Biochemist: Which surface does this minibinder cover on its target, the alpha subunit of a bacterial aromatic ring-hydroxylating dioxygenase?

Structural biologist: Mainly a stretch of loop and short helices near the C-terminus, flanked by charged residues. All structures and binding effects here are computed predictions, not measurements.

Biochemist: The target sequence is MATGRIGFGGETGRETGRETGVETPIDPVIWNDWYVLGKSADLPAGGVGRSRLLGTDLVLWRSQAGVVQAWRDRCPHRSVQLSKGRVEGDRLRCPYHGLAFDTGGRCVDVPAHPGYTAPPQARAQTFPVQERYGLIYGCLGAPAHDLVDFPEWDKPGYRGLIAGPYAIQTSGLRAIENFLDVTHLPILHADILGSPQRPEIADYEVQITAAGVAAHNIRIWQPDPYGTGSGSEVAYDYRVARPLAAHLRKPNLNGENLALLYHITPVSETECTGWMAMALNFGAEIPDAELIAFQDRIVAQDLDNLGSHDPARLPLDPAVEFHLPSDRTSLAYRKWLKQLGVTYGVMI

The starting binder is GELDRALHYLEVDLVNLMYAYRNLYLKLYALDRRIPGYQVIDDKFDDIKDMMDDLEDKIDDARENPENYDIEDLYEEYLEIKRKYERLARQV

Predicted complex (target, then binder):
Amino acid sequence: MATGRIGFGGETGRETGRETGVETPIDPVIWNDWYVLGKSADLPAGGVGRSRLLGTDLVLWRSQAGVVQAWRDRCPHRSVQLSKGRVEGDRLRCPYHGLAFDTGGRCVDVPAHPGYTAPPQARAQTFPVQERYGLIYGCLGAPAHDLVDFPEWDKPGYRGLIAGPYAIQTSGLRAIENFLDVTHLPILHADILGSPQRPEIADYEVQITAAGVAAHNIRIWQPDPYGTGSGSEVAYDYRVARPLAAHLRKPNLNGENLALLYHITPVSETECTGWMAMALNFGAEIPDAELIAFQDRIVAQDLDNLGSHDPARLPLDPAVEFHLPSDRTSLAYRKWLKQLGVTYGVMI
Amino acid sequence: GELDRALHYLEVDLVNLMYAYRNLYLKLYALDRRIPGYQVIDDKFDDIKDMMDDLEDKIDDARENPENYDIEDLYEEYLEIKRKYERLARQV
């Protein structure tokens, strides 16, 4: 489902051009982070795509030389969508008056005035962009950190896969919290990630450190966690180093492991897109498409429930919601977000 | 360990008391402010909130400086706050 991202989720219109310049500032933790804008494979040389991040519409394009670009989807001349244009070599051509922009965003051709040299101000608004894990990442601000680490992706013996995108009708913070929650696994993911006959969640440990939130050795019985046809108890380890990215792994004593790096791209305060990078060292005989479909099925089981959140924004005040002992990771995540000063997607 | 687990369960109890407190406070907010004793009740809410915030801070500090705290004393603080809350809840 790659098309659900075009909508203007009820927030952008009037102040699209001014949202980044005149609105209440987005907190610097969220603003200055890297987010997935799309899959590298979906943007071939000469390709054009769209993405939406923190209420800002973006054009993604790749020059014929293979250079990826992420720009505000707005021609500086008369404010139309550059994404309706086309790639011409190492230039993006606006569809309205034919202005062409190089990979630095500079206007380099004005058809109405041959020989005219456009002034430096005739520039598309460009953003930092990079590729990793088969994904395109962008940052609207000044990146405060390198990309979140996914060590399993490059380990010998591991196969890397990308699942998604997933259109999620709640805040990105709620979506990460859903990923961190193990209590719903035997219920909402019954007979896939747990059993209704084994719903108990044993105590586990969680720490908040300078590196973020870490939850250790969460024991969960799963009916076929490694594709062998045998149920077993698995041990989940979570790490959250950035507010909208979460790492999970489930290694066993036989050296088999599945790791997930779940990225949430905040479309607005109440809508987001999920991207799942997967790395595993078992099940070599299982086709990639089958593993992706399995992951898609798990996420699909959550989507309707996530869309029903009221409020969609995450309450950081513990008084707003009731808590279970098994919500330890959620409590830590919310406390950590408060410590960081995150406000985007937070219930006021 | 055993202390870490006990602090976590105490924290869960405390935040769920905060949840109950908030729901009760919203009930007071809906009342006519002219009711006799309204200000006394409102002052009791403030007192309980201060006690809960203070205990939350102690729980956080106990995780870092466990030698400064006795978990049974912290749990008794929670029970005192709970009793104050329960008395207040009967008034609202």
């Amino acid at each position: 489902m790659a098309t659900g991202r075009i909508g203007f989720g009820g927030e952008t219109g009037r102040e699209t051009g001014r949202e980044t310049g005149v609105e209440t500032p987005i907190d610097p933790v969220i603003w200055n982070d890297w987010y997935v804008l799309g899959k590298s494979a979906d943007l071939p040389a000469g390709g054009v795509g769209r993405s939406r991040l923190l209420g800002t519409d973006l054009v993604l394009w790749r020059s014929q030389a293979g250079v990826v670009q992420a720009w505000r989807d707005r021609c500086p001349h008369r404010s139309v969508q550059l994404s309706k244009g086309r790639v011409e070599g190492d230039r993006l051509r606006c569809p309205y008056h034919g202005l062409a922009f190089d990979t630095g965003g500079r206007c380099v051709d004005v058809p109405a005035h041959p020989g005219y040299t456009a002034p430096p101000q005739a520039r598309a608004q460009t953003f930092p962009v990079q590729e990793r894990y088969g994904l395109i990442y962008g940052c609207l601000g000044a990146p405060a950190h390198d990309l979140v680490d996914f060590p399993e992706w490059d380990k010998p013996g591991y196969r890397g896969l990308i699942a998604g995108p997933y259109a999620i009708q709640t805040s990105g913070l709620r979506a990460i919290e859903n990923f961190l929650d193990v209590t719903h696994l035997p219920i909402l993911h019954a007979d896939i990630l747990g059993s209704p006959q084994r719903p108990e969640i044993a105590d586990y440990e969680v720490q908040i450190t300078a590196a973020g939130v870490a939850a250790h050795n969460i024991r969960i019985w799963q009916p076929d966690p490694y594709g062998t046809g045998s149920g077993s108890e698995v041990a989940y380890d979570y790490r959250v180093a950035r507010p909208l990215a979460a790492h999970l792994r489930k290694p066993n004593l036989n050296g088999e492991n599945l790791a997930l790096l779940y990225h949430i791209t905040p479309v607005s305060e109440t809508e987001c897109t999920g991207w799942m990078a997967m790395a595993l060292n078992f099940g070599a005989e299982i086709p990639d498409a089958e593993l992706i479909a399995f992951q898609d099925r798990i996420v699909a089981q959550d989507l309707d429930n996530l869309g029903s959140h009221d409020p969609a924004r995450l309450p950081l005040d513990p008084a707003v919601e009731f808590h279970l002992p098994s919500d330890r990771t959620s409590l830590a995540y919310r406390k950590w977000l408060k410590q960081l000063g995150v406000t985007y997607g937070v219930m006021i | 360990g055993e202390l870490d687990r006990a602090l976590h369960y105490l924290e869960v109890d405390l935040v769920n008391l905060m949840y109950a407190y908030r729901n009760l406070y919203l009930k007071l907010y809906a009342l006519d402010r002219r009711i006799p004793g309204y200000q006394v009740i409102d002052d009791k809410f403030d007192d309980i909130k201060d006690m809960m915030d203070d205990l939350e801070d102690k729980i956080d500090d106990a995780r870092e400086n466990p030698e400064n705290y006795d978990i049974e004393d912290l749990y008794e603080e929670y029970l005192e706050i709970k009793r104050k809350y329960e008395r207040l809840a009967r008034q609202v």

How do they meet?

Structural biologist: The binder's first helix lies along target residues P318 to P325, with acidic D203 and E205 and basic R328 and K335 nearby. Each candidate alters the best design so far, and only improvements carry forward. Changes always refer to the binder, and the partners they touch belong to the target.

Biochemist: Take N16S, R22H and E56Y. N16 meets F322 and hydrogen-bonds to H323's backbone, R22 rests on A319 and V320, and second-helix E56 grazes P318. Is affinity expected to increase?

Structural biologist: No, a decrease is expected. H22 keeps its partners and Y56 lies against P318 and K335, but S16 loses the hydrogen bond and binder Y19 leaves A319. Serine may be too short, though its effect isn't isolated.

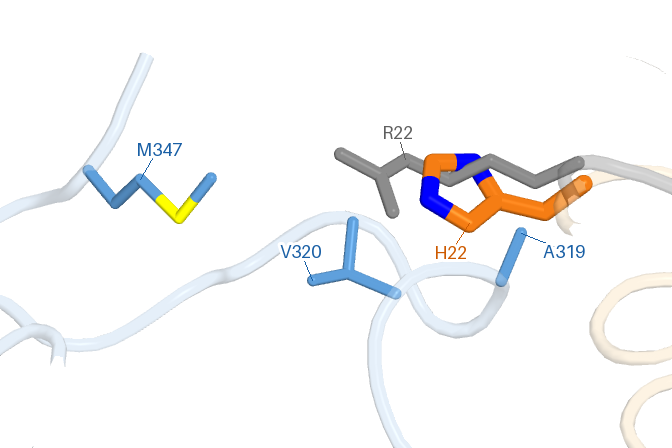
R22H beside target A319, V320 and M347, with the old side chain gray, the new orange and target residues blue. Throughout, dashed lines are the polar contacts of just the one model drawn; the text follows the consensus of the predictions, so the two can differ.

Biochemist: V15 sits against P318 and H323. What happens to binding with V15Y?

Structural biologist: It likely goes up, making this the best design so far. Tyrosine keeps both partners and reaches L331, probably covering nonpolar surface that valine leaves exposed.

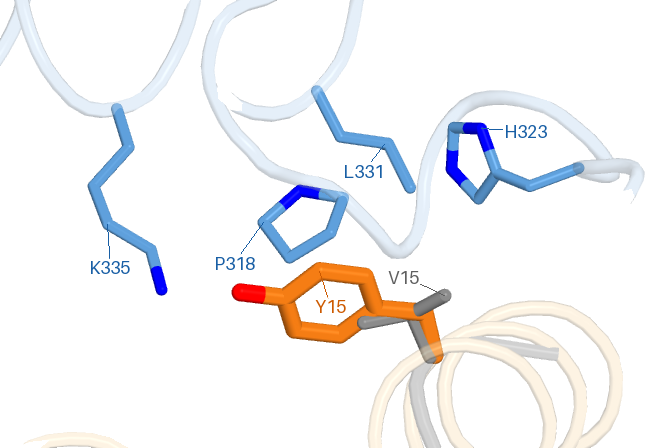
V15Y among target P318, H323, L331 and K335.

Biochemist: Does Y15F, removing the hydroxyl from that ring against P318, H323 and L331, make association less stable?

Structural biologist: No, predicted stability is about the same. Phenylalanine touches the same residues, suggesting the ring is what matters. Y15 stays.

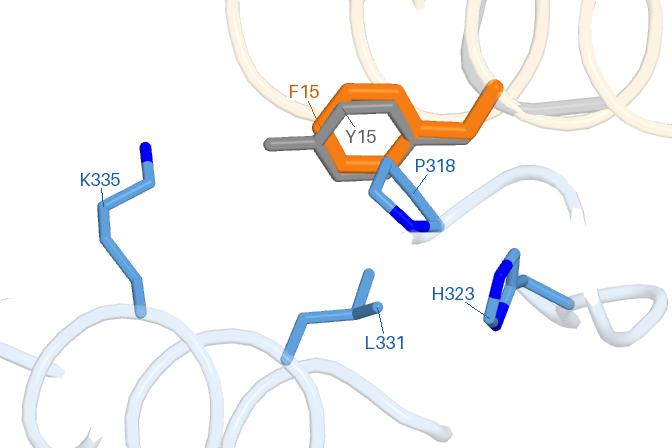
Y15F among target P318, H323, L331 and K335.

Biochemist: Consider H8E, Y9D and R22Y. H8 hydrogen-bonds to P325's backbone and leans on R328, Y9 hydrogen-bonds to D203 and covers P325, and R22 meets A319 and V320. Should affinity rise?

Structural biologist: No, a large decrease is expected. The binder cannot be placed reliably, so new contacts are unknown. An acid replacing Y9 could repel D203, among other possibilities.

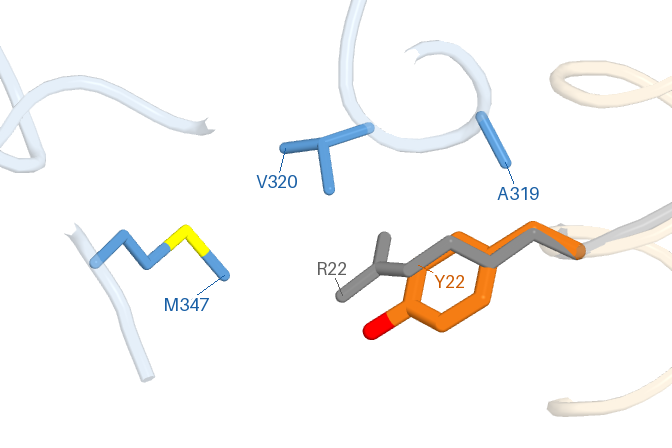
R22Y overlaid on the earlier pose, near target A319, V320 and M347.

Biochemist: What happens with D4S, E11I and N16L? D4 forms a salt bridge with R328 near like-charged E205, E11 pairs with K335, and N16 bonds to H323's backbone.

Structural biologist: Binding likely drops sharply. S4 hydrogen-bonds to E205 and R328, and binder E56 picks up K335, but I11 has no lasting partner and L16 only brushes F322. Nonpolar side chains cannot replace those polar links, which may explain the loss.

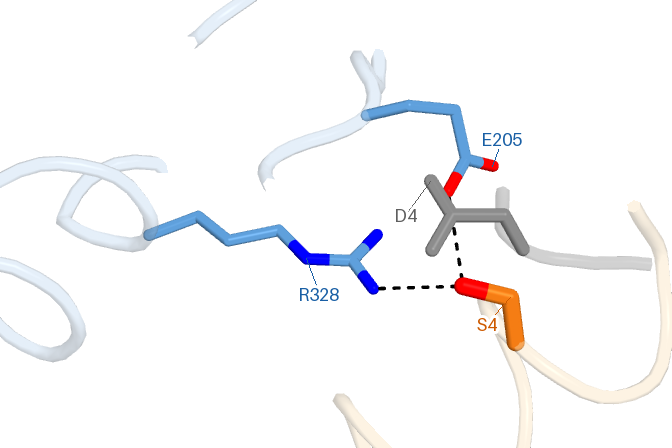
D4S beside target E205 and R328.

Biochemist: Do Y9E and E56F destabilize the association? Y9 engages D203 and P325, while E56 just reaches P318.

Structural biologist: Yes, it is predicted to become much less stable. Neither replacement holds a contact. Trading a ring for negative charge near D203 is the more plausible cause.

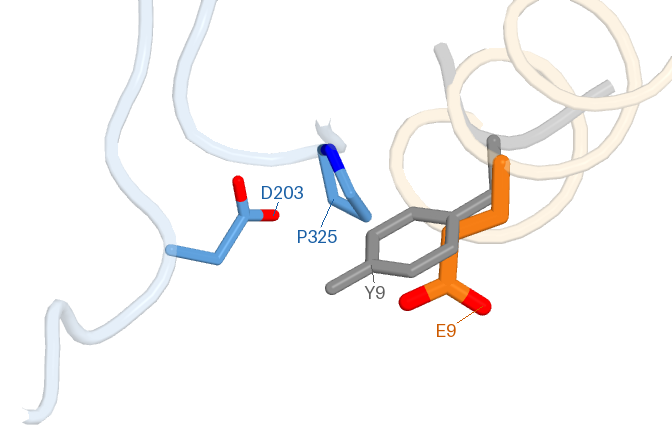
Y9E near target D203 and P325.

Biochemist: Are E11Q and V12H expected to raise affinity? E11 pairs with K335, and V12 nestles against H323, L324 and P325.

Structural biologist: No, a steep fall is expected, with no trustworthy binding position. Glutamine removes the charge, and histidine may crowd valine's snug site.

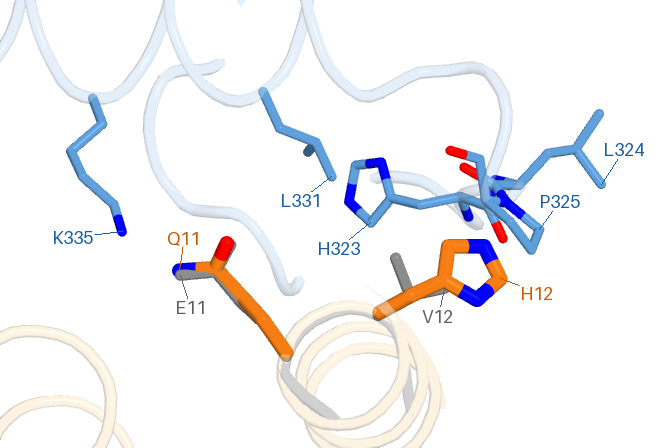
V12H and E11Q overlaid on the earlier pose, near target H323, L324, P325, L331 and K335.

Biochemist: What about binding with D4R, Y9I and E56Y? The originals engage R328, D203 with P325, and the edge of P318, respectively.

Structural biologist: It likely goes down. R4 pairs with E205 instead of R328, I9 keeps only P325, and Y56 skims K335. The new salt bridge apparently cannot offset the losses.

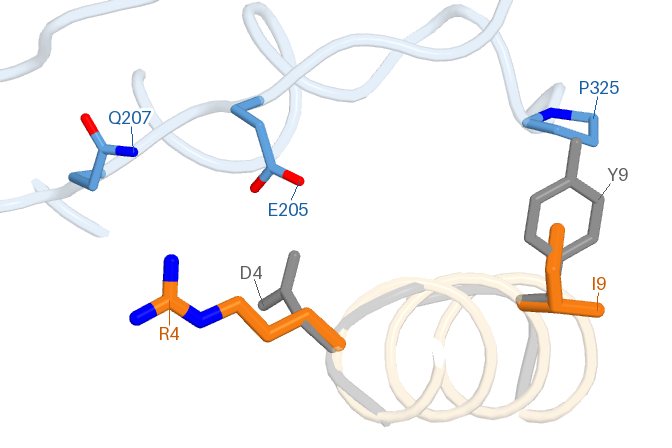
D4R and Y9I near target E205, Q207 and P325, with the old binder overlaid on the new pose.

Biochemist: A89, in the third helix, has no regular partner. Does A89K make association less stable?

Structural biologist: No, modelled stability holds about level. Lysine is also away from the target, and A89 stays.

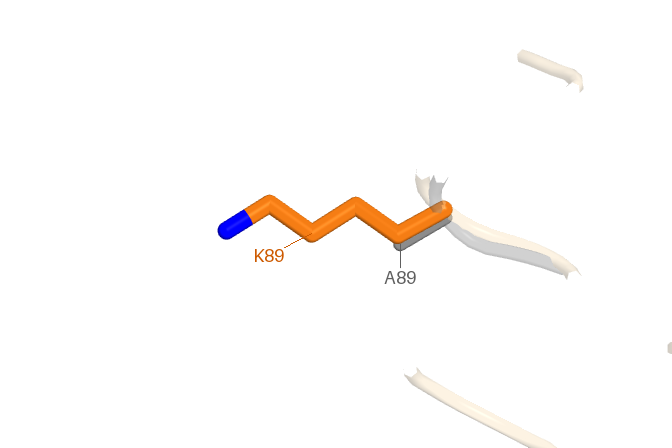
A89K, with no target residue close enough to draw.

Biochemist: Should G1N, D4Q and D60W increase affinity? G1 grazes E205, D4 pairs with R328, and second-helix D60 with K335.

Structural biologist: No, a large decrease is expected. N1 and Q4 make only glancing contacts. W60 lies against I208 and K335, while binder E11 loses its salt bridge and Y15 leaves H323. Leaving the target's basic residues unpaired probably hurts.

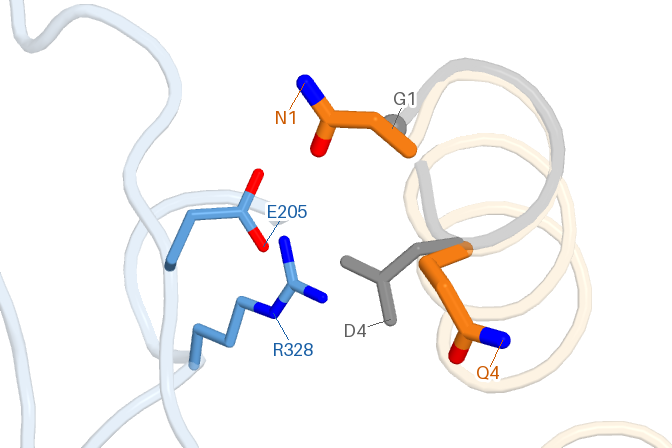
D4Q and G1N near target E205 and R328, with the old binder overlaid on the new pose.

Biochemist: What happens with D4E, R5E and R63I? D4 pairs with R328, binder R5 with D203, and R63 sits near like-charged R328 and K335.

Structural biologist: Binding likely weakens. E4 keeps the salt bridge and I63 brushes K335, but E5 puts negative charge beside D203, which binder Y9 no longer touches. That repulsion may outweigh any relief at position 63.

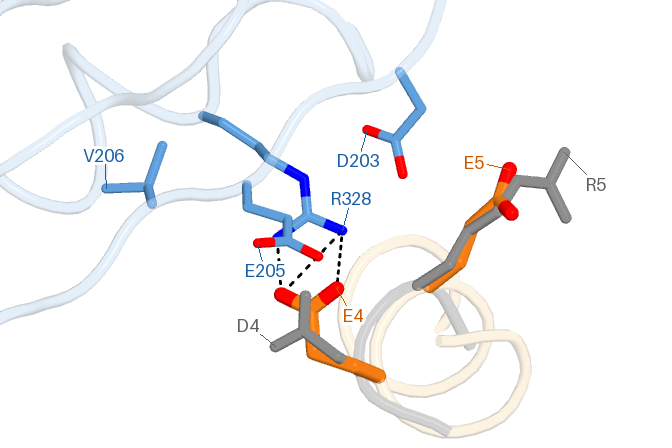
D4E and R5E near target D203, E205, V206 and R328.

Biochemist: Do E11K, M18P and R63Y destabilize the complex? E11 pairs with K335, M18 rests on A319, and R63 neighbors R328 and K335.

Structural biologist: Yes, severely in the prediction, and the binder's placement becomes uncertain. Lysine could repel K335, and proline could disrupt the main binding helix.

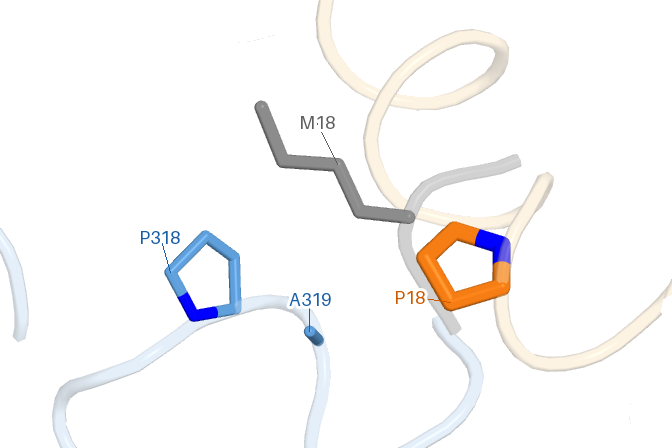
M18P overlaid on the earlier pose, near target P318 and A319.

Biochemist: Are R5N, M18Y and R22F expected to increase affinity? Binder R5 pairs with D203, M18 touches A319, and R22 covers A319 and V320.

Structural biologist: No, a decrease is expected. N5 hydrogen-bonds to D203, Y18 meets A319 and I6, and F22 moves to F8 as the binder shifts. Those N-terminal target contacts may be poor compensation for the original seating.

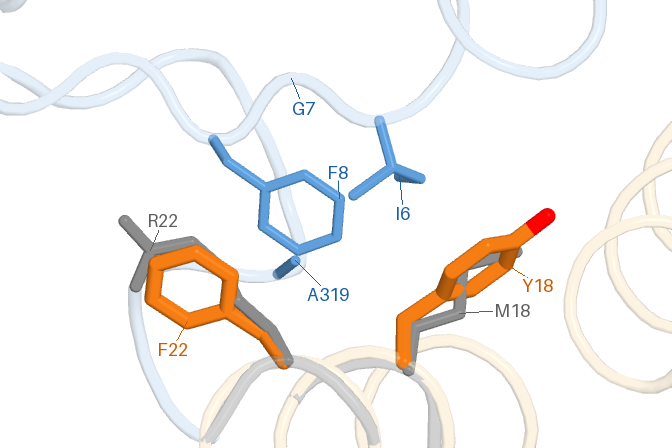
R22F and M18Y near target I6, G7, F8 and A319, with the old binder overlaid on the new pose.

Biochemist: What happens with Y19F and L31Q? Y19 spans A319 through F322, while L31, in a loop, has no persistent contact.

Structural biologist: Binding likely goes up, and both changes join the best design so far. F19 keeps the same partners and Q31 gains none, so the contacts neither explain the gain nor assign it.

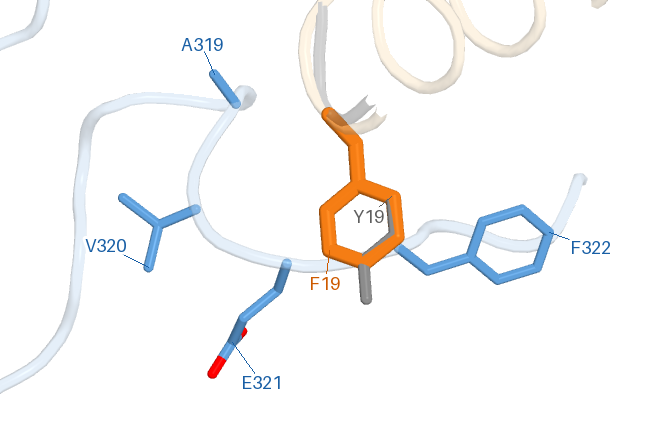
Y19F against target A319, V320, E321 and F322, with the old binder overlaid on the new pose.

Biochemist: First-helix Y29 has no settled partner. Does Y29E make association less stable?

Structural biologist: No, predicted stability is about the same. Glutamate finds no partner either, and this candidate is set aside.

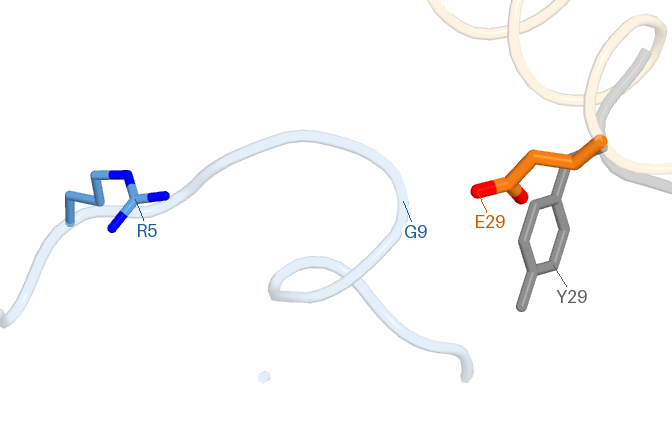
Y29E near target R5 and G9.

Biochemist: Is Y29E together with Y21H and I35D expected to increase affinity? Y21 grazes F8, while Y29 and loop residue I35 lack steady contacts.

Structural biologist: Yes, an increase is expected, and all three are kept. None engages the target consistently, so the reason is unclear. Y29E did little alone, which points to the other changes or the combination.

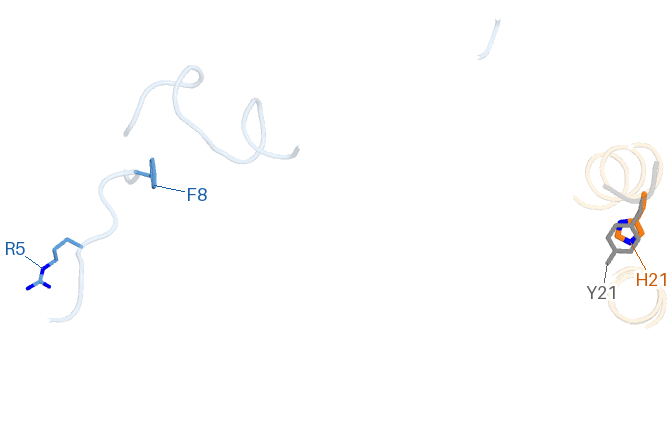
Y21H near target R5 and F8.

Biochemist: Which design is best overall?

Structural biologist: That last one, carrying V15Y, Y19F, Y21H, Y29E, L31Q and I35D. It has a confidently modelled interface and is predicted to bind far better than the start.

Its sequence is GELDRALHYLEVDLYNLMFAHRNLYLKLEAQDRRDPGYQVIDDKFDDIKDMMDDLEDKIDDARENPENYDIEDLYEEYLEIKRKYERLARQV

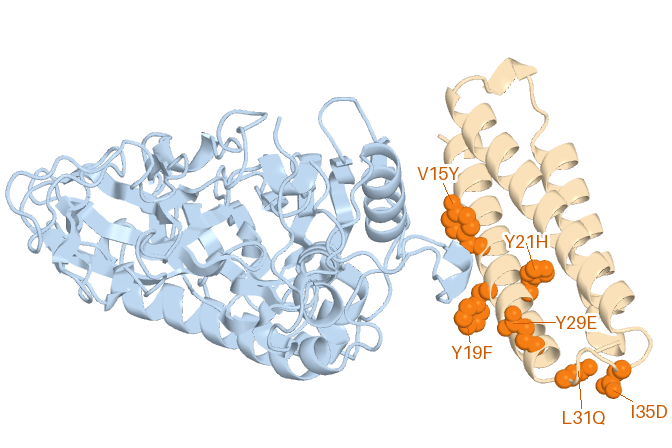
The final complex, with the target pale blue, the binder pale orange and changed side chains as orange spheres.

Biochemist: So what does this target want?

Structural biologist: The predictions favor a helix along the target's P318 to P325 stretch. The clearest lesson is an aromatic ring at binder position 15, reaching target L331. Nearby, the favored design has compact V12, F19, and M18 and R22 against target A319, with H8 and N16 hydrogen-bonding to the target backbone. Around the rim, binder R5 and Y9 engage target D203, while acids at binder positions 4, 11 and 60 pair with target R328 and K335. Polar residues at 21, 29, 31 and 35 are accommodated outside the interface.

Most other evidence comes from combined changes, but the predictions argue against acids facing target D203, losing the acidic partners of target K335, bulk at binder position 12, replacing N16, and proline within the binding helix.